The target is a YezG family immunity protein from Psychrobacter. Its binding site spans a set of strands and the neighbouring loops and helices, and the binder is a nanobody.

Target sequence: MSASKVKEIQQQIAYWIFEHAPRNWSKCCIYMELLLIDGDMDNSWTTVWFDSNNKEMIDIEISALNESNMKELFVDLNNVIAEIDDRWTTCKMKVTSDGKYNFDFGYDRPPRLKWETADDLLYHPDYENF

Starting nanobody: EVQLVESGGGQVETGGSLRLSCQASGSVRSIERNAWFRQRPGKEREFVATISADTGRQTYGSSVKGRFTISRDNAKSTVYLQMNSLKPEDTAVYYCYAQLGRYDSWGQGTQVTVSS

Here is the predicted structure of the unmutated complex.
């Protein structure tokens, strides 16, 4: 399995985000947790959109990305990386309207899926500073 | 937006059982995860149980594991907490919770009192 497959999936994710972006967006930030338990991939994820004034967009319909099957692309990415490296448990992804994107993977205990405290279940990273 | 309404609380003797219900309305298809939290007298709110809307996977706090069961009826948009072998230490206000991406929805709370 090659690094080119990883890049292909990352590009597909970025493409789906562009295709489903709301009007007047400037960036999209996605926090994804994935955890493989007994052959099943559990997930928890959050998408935050910022407008052209860099203000968080709060009127976005939550299901805006449901039709894209974007979660399935993240699961594919997780599985492909795990064949050649450690399996990531968290991902911070940023896409900006100028076409740039970045994936930042983490490997520690995912707070929402493998909580230790009640606050872990409510965890959000600092979306503004992805 | 999702609204959550709990029911089924009340008074029960030690060793008894109660079933809490949480009826969801509004954008219920956007719920990613449901949970129950509780706040015991003089204590901070603590986690009780979660269920994933996607996979149905359940997770429990150590103090209730083996005694409580969370479940979800998608057709009724209702989440349940079956509480068995109740102890006085389970006396608390129980809150239903739904996670909708960045946003959280909480129920009003329902009182459970376990008498000795």
């Amino acid at each position: 399995m090659s690094a080119s497959k990883v890049k292909e999936i990352q590009q597909q994710i970025a493409y789906w985000i562009f295709e489903h972006a709301p009007r007047n967006w400037s960036k999209c930030c996605i926090y994804m947790e994935l955890l493989l338990i007994d052959g099943d991939m559990d997930n928890s994820w959050t998408t935050v959109w910022f407008d052209s004034n860099n203000k968080e967009m709060i009127d976005i319909e939550i299901s805006a990305l449901n039709e894209s099957n974007m979660k399935e692309l993240f699961v594919d990415l997780n599985n492909v990386i795990a064949e050649i490296d450690d399996r990531w448990t968290t991902c911070k992804m940023k896409v900006t309207s100028d076409g740039k994107y970045n994936f930042d993977f983490g490997y520690d205990r995912p707070p929402r899926l493998k909580w230790e405290t009640a606050d872990d279940l409510l965890y959000h990273p600092d979306y503004e500073n992805f | 937006e999702v609204q959550l309404v709990e029911s089924g609380g009340g008074q029960v003797e030690t060793g008894g059982s109660l079933r809490l219900s949480c009826q969801a309305s509004g954008s219920v298809r956007s719920i990613e995860r449901n949970a129950w939290f509780r706040q015991r007298p003089g204590k901070e709110r603590e986690f009780v149980a979660t269920i994933s809307a996607d996979t149905g996977r359940q997770t429990y706090g150590s103090s209730v594991k083996g005694r409580f069961t969370i479940s979800r009826d998608n057709a009724k948009s209702t989440v349940y907490l079956q509480m068995n072998s109740l102890k006085p230490e389970d006396t608390a206000v129980y809150y239903c919770y739904a996670q909708l991406g960045r946003y959280d929805s909480w129920g009003q709370g329902t009182q459970v009192t376990v008498s000795s």

All structures and outcomes here are computed rather than measured, and real binding may differ. Numbering runs sequentially along each chain, with no antibody scheme, and residues are the nanobody's unless marked as the target's.

Do T50S in CDR2 and Y97F and Y103F in CDR3, made together, do anything to binding?

Result: Not really; the prediction is neutral, and the start remains the running best. The phenylalanines rest against target L122 and I58 as the tyrosines do, suggesting that the hydroxyls are dispensable. Position 50 has no consistent partner either way.

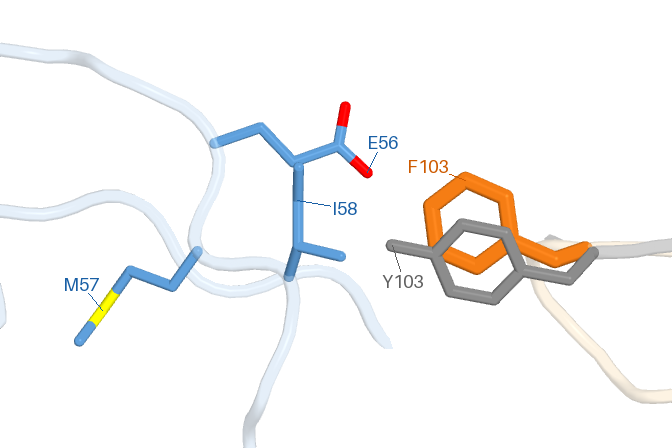
Y103F beside target E56, M57 and I58, with the old side chain gray, the new one orange and the target's residues blue. Only one of the repeated predictions is pictured each time, with dashes for its possible hydrogen bonds; the discussion ignores those that don't recur across predictions.

Is the mutant with S30N and R33K in CDR1 and S52T in CDR2 a gain or a loss?

Result: Seemingly neither in the model, so it is set aside. N30 gains a hydrogen bond to the backbone of target I60, while K33 loses arginine's salt bridge to target D42, and T52 loses a light touch there. These effects may offset one another.

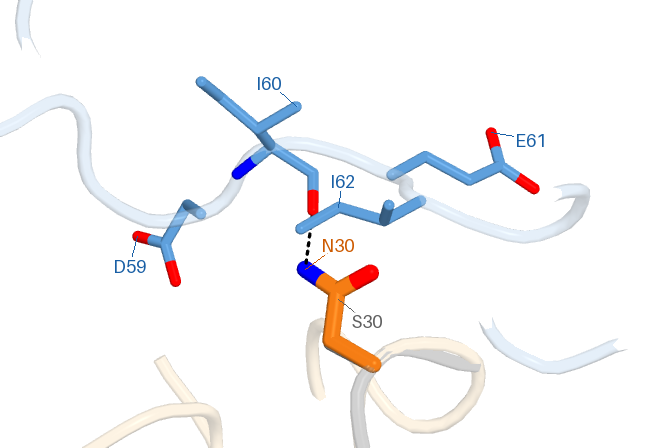
S30N with target D59, I60, E61 and I62, the old binder laid onto the new pose.

Would R33E in CDR1 make a stronger or weaker binder?

Result: Neither; predicted binding is comparable, and R33 stays. Glutamate gives up the bonds to target D42 and N43 and only brushes target S44. New contacts from E1 and S27 to target D59 may compensate.

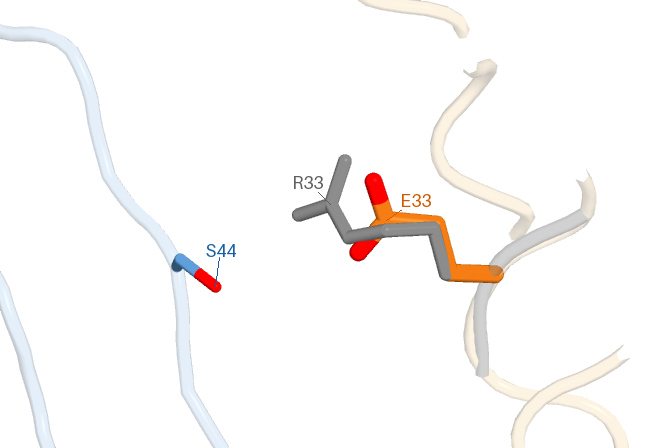
R33E with target S44, the old binder laid onto the new pose.

Would passing over D54S in CDR2 mean missing a better binder?

Result: Yes, it is predicted to bind better and becomes the running best. Aspartate bonds to target N43 and K71, whereas serine only grazes target D42 and N43. However, S52 gains a hydrogen bond to target D42, and E32 one to the backbone of target W45. Removing a negative charge near target D42 may let the loop settle.

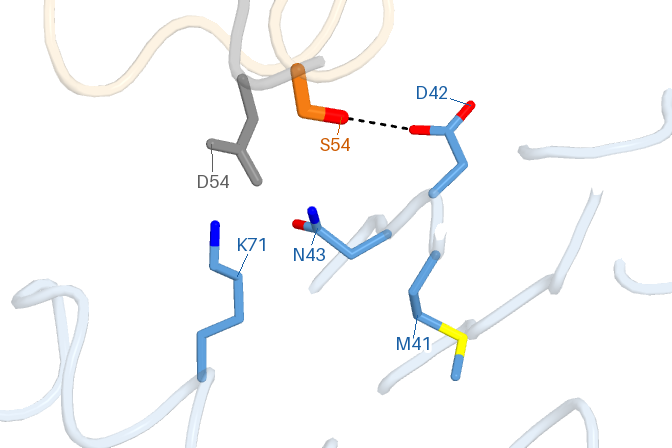
D54S with target M41, D42, N43 and K71.

What happens to affinity when G101M is introduced into CDR3?

Result: Predicted affinity falls sharply. The glycine backbone hydrogen-bonds to target T46 and H124, but with methionine the nanobody cannot be placed reliably. Such a close approach probably leaves no room for a long side chain.

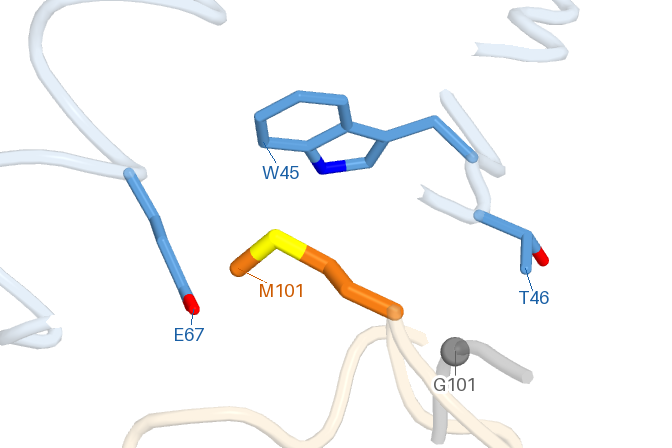
G101M with target W45, T46 and E67.

Does S52T in CDR2, on its own, cost anything?

Result: Yes, predicted binding weakens. Serine's hydrogen bond to target D42 fades to a faint touch, and R33 loses its salt bridge there too. Threonine's extra methyl may crowd this polar cluster.

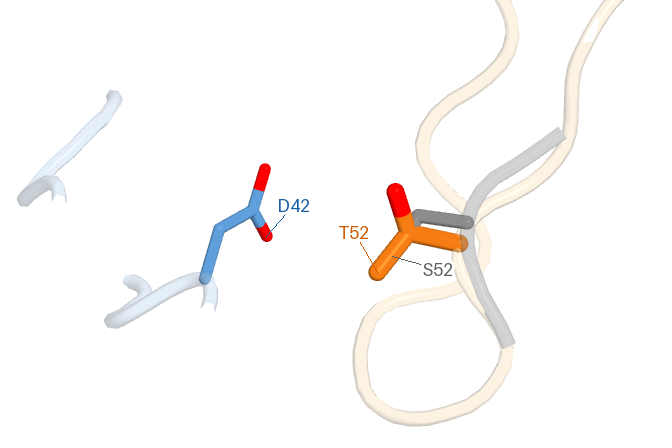
S52T with target D42.

Does Q99W in CDR3 do anything to binding?

Result: Yes, it greatly weakens it in the model. Glutamine lies against target R112 and hydrogen-bonds to the backbone of target L121. Tryptophan yields no dependable pose, perhaps because its double ring is too large.

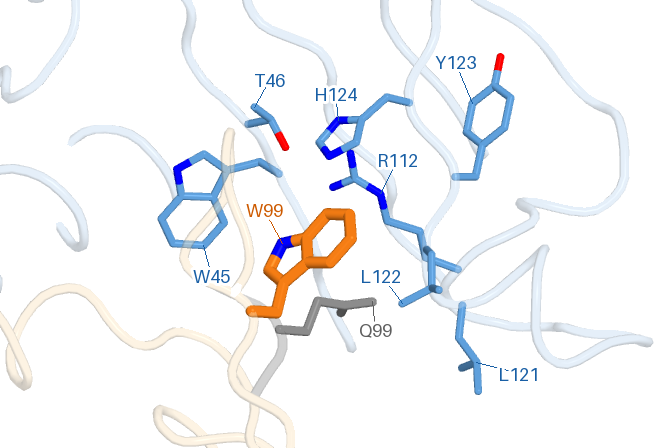
Q99W with target W45, T46, R112 and L121 to H124.

Is S54K in CDR2 a gain or a loss?

Result: Seemingly a loss, as computed. Lysine reaches beyond serine's light contacts to lie on target W45 and pair with target E67. Meanwhile E32, Q99 and R102 lose contacts with target W45, R112 and V48, respectively, which may outweigh the new salt bridge.

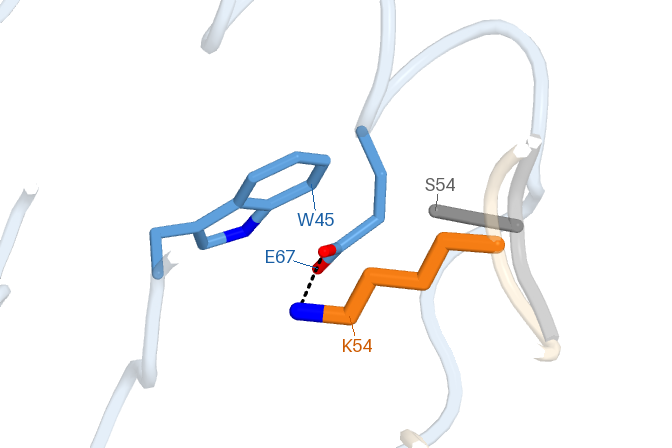
S54K with target W45 and E67, the old binder laid onto the new pose.

Would Q99N in CDR3 make a stronger or weaker binder?

Result: Weaker, by prediction. Asparagine keeps the amide but is one carbon shorter, and the contacts with target R112 and L121 disappear. Reach appears to matter here.

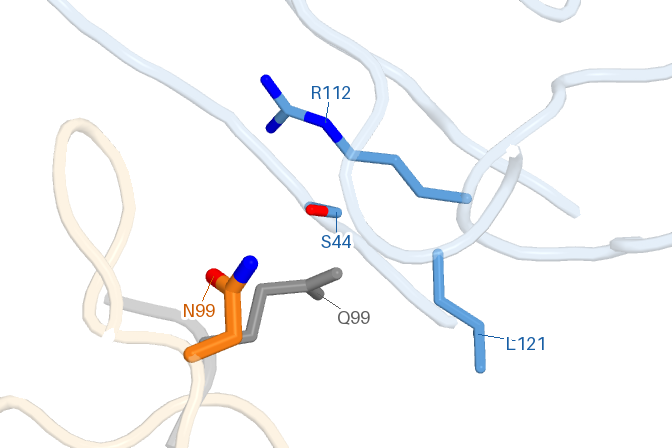
Q99N with target S44, R112 and L121.

Would passing over R33K in CDR1, as a single edit, mean missing a better binder?

Result: No, predicted binding declines. The salt bridge to target D42 gives way to glancing contacts with target D42, R112, L113 and L121. Since the starting design tolerates losing this bridge, its value seems to depend on the surrounding contacts.

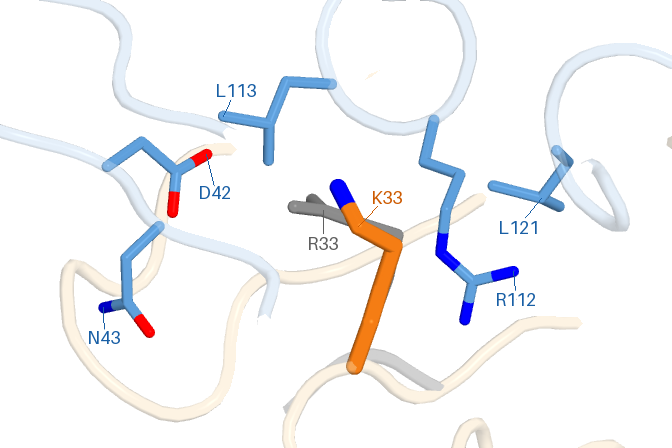
R33K with target D42, N43, R112, L113 and L121.

What happens to affinity when D104W is introduced into CDR3?

Result: Modelled affinity falls. Aspartate only skims target R112 and L122. Tryptophan settles on target L122, but the nanobody shifts: R33 and S52 lose their bonds to target D42, and E32 its bond to target W45. R33 also ends up near target R112, where the positive charges may repel.

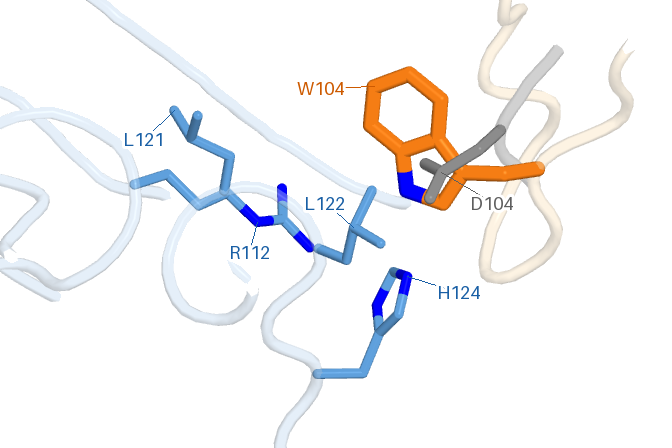
D104W with target R112, L121, L122 and H124.

Does D104L, at the same position, cost anything?

Result: Yes, much of the predicted binding is lost, and no convincing pose emerges. Aspartate's slight contacts do not explain so large a drop. With both hydrophobic replacements faring worse, it may support the loop's shape or complement target R112.

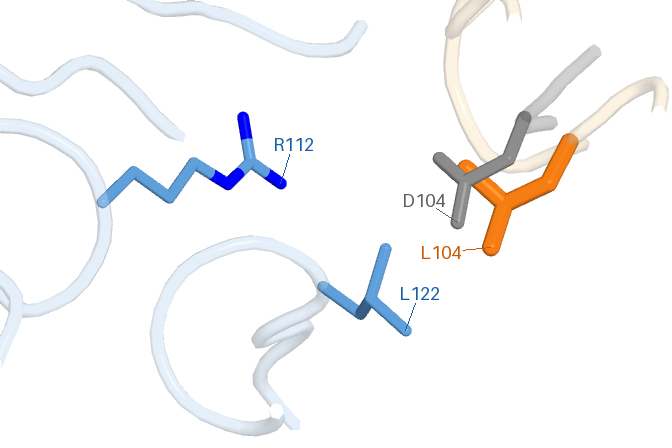
D104L with target R112 and L122.

Does E32Q in CDR1 do anything to binding?

Result: Yes, it greatly strengthens predicted binding and joins D54S in the running best. Glutamine keeps the hydrogen bond to the backbone of target W45 and trades contacts with target S44 for packing against that tryptophan. This modest change hardly explains the gain; a neutral amide may simply be easier to bury against an acidic target.

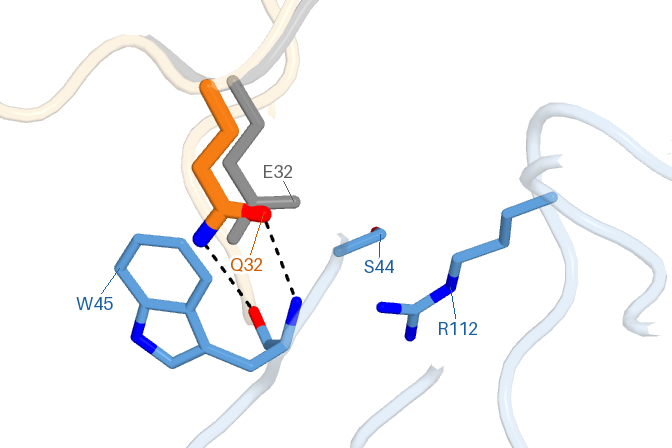
E32Q with target S44, W45 and R112.

Is the mutant with R29F and R33F in CDR1 and Q99F in CDR3 a gain or a loss?

Result: Seemingly a gain in the model, and all three edits enter the running best. F99 exchanges hydrogen bonds to target S44 and L121 for packing against target R112 and H124, whose flat groups can suit an aromatic ring. F29 grazes target A64, where R29 has no steady partner, and F33 just reaches target L121.

The salt bridge to target D42 passes from R33 to R57, which leaves target D38 and also bonds to the backbone of target L113. No edit can be credited alone.

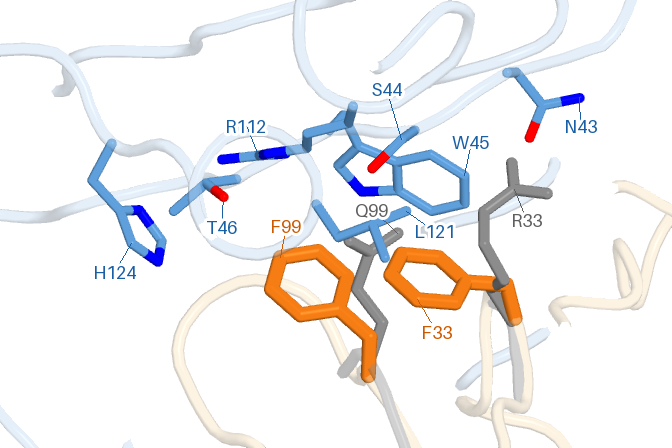
Q99F and R33F with target N43 to T46, R112, L121 and H124.

Would S54T in CDR2 make a stronger or weaker binder?

Result: Neither; expected binding is comparable, and S54 stays. Serine by now hydrogen-bonds to target N43, and threonine does the same, apparently with room for its methyl.

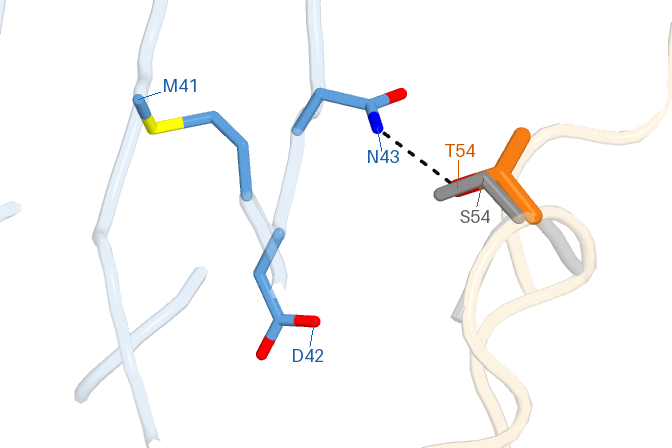
S54T with target M41, D42 and N43.

Would passing over the mutant with R57A in CDR2 and Y97L and F99R in CDR3 mean missing a better binder?

Result: No, predicted binding declines steeply. Alanine gives up R57's salt bridge to target D42 and its contacts with target I37 and L113. L97 scarcely reaches target L122, on which tyrosine rests. R99 bonds to the backbone of target L121 but replaces ring packing with a positive charge beside target R112. Any of these could contribute.

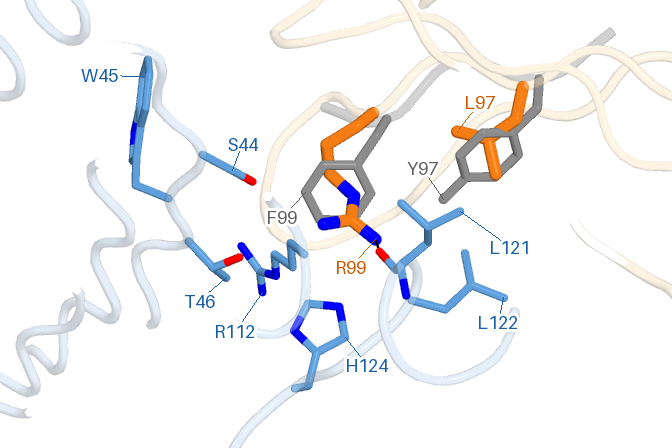
F99R and Y97L with target S44 to T46, R112, L121, L122 and H124.

The best design overall carries R29F, E32Q, R33F, D54S and Q99F. It is predicted to bind far better than the start, with a confidently modelled interface.

Final nanobody: EVQLVESGGGQVETGGSLRLSCQASGSVFSIQFNAWFRQRPGKEREFVATISASTGRQTYGSSVKGRFTISRDNAKSTVYLQMNSLKPEDTAVYYCYAFLGRYDSWGQGTQVTVSS

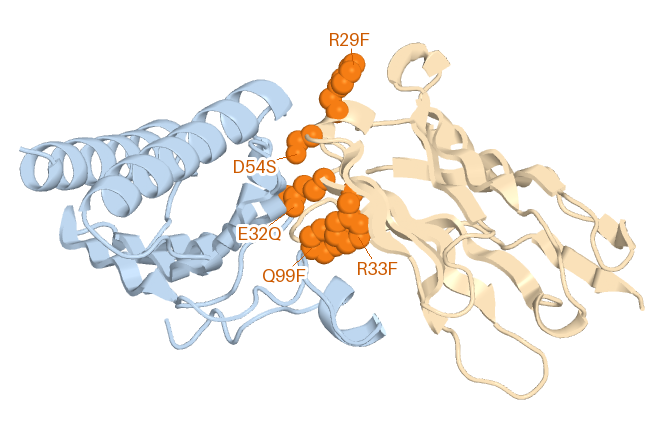
The whole final complex, with the target pale blue, the binder pale orange and side chains that differ from the start as orange spheres.

What does this target want from a binder?

Along target D42 to W45, the predictions favor neutral polar side chains: glutamine at 32, serine at 52, and serine or threonine at 54. They also favor an arginine paired with target D42, finally supplied by R57. Aromatic rings carry much of the rest, with framework F47 on target W115, A118 and L121, Y97 on target L122, and F99, introduced alongside F29 and F33, on target R112 and H124. G101 brings its backbone to target T46, and R102 pairs with target E56.

The predictions argue against a charge at 54, branching at 52, bulk at 101 and hydrophobic replacements for D104. At 99 they disfavor tryptophan, asparagine and possibly arginine. A new contact seems worth little if it displaces several existing ones.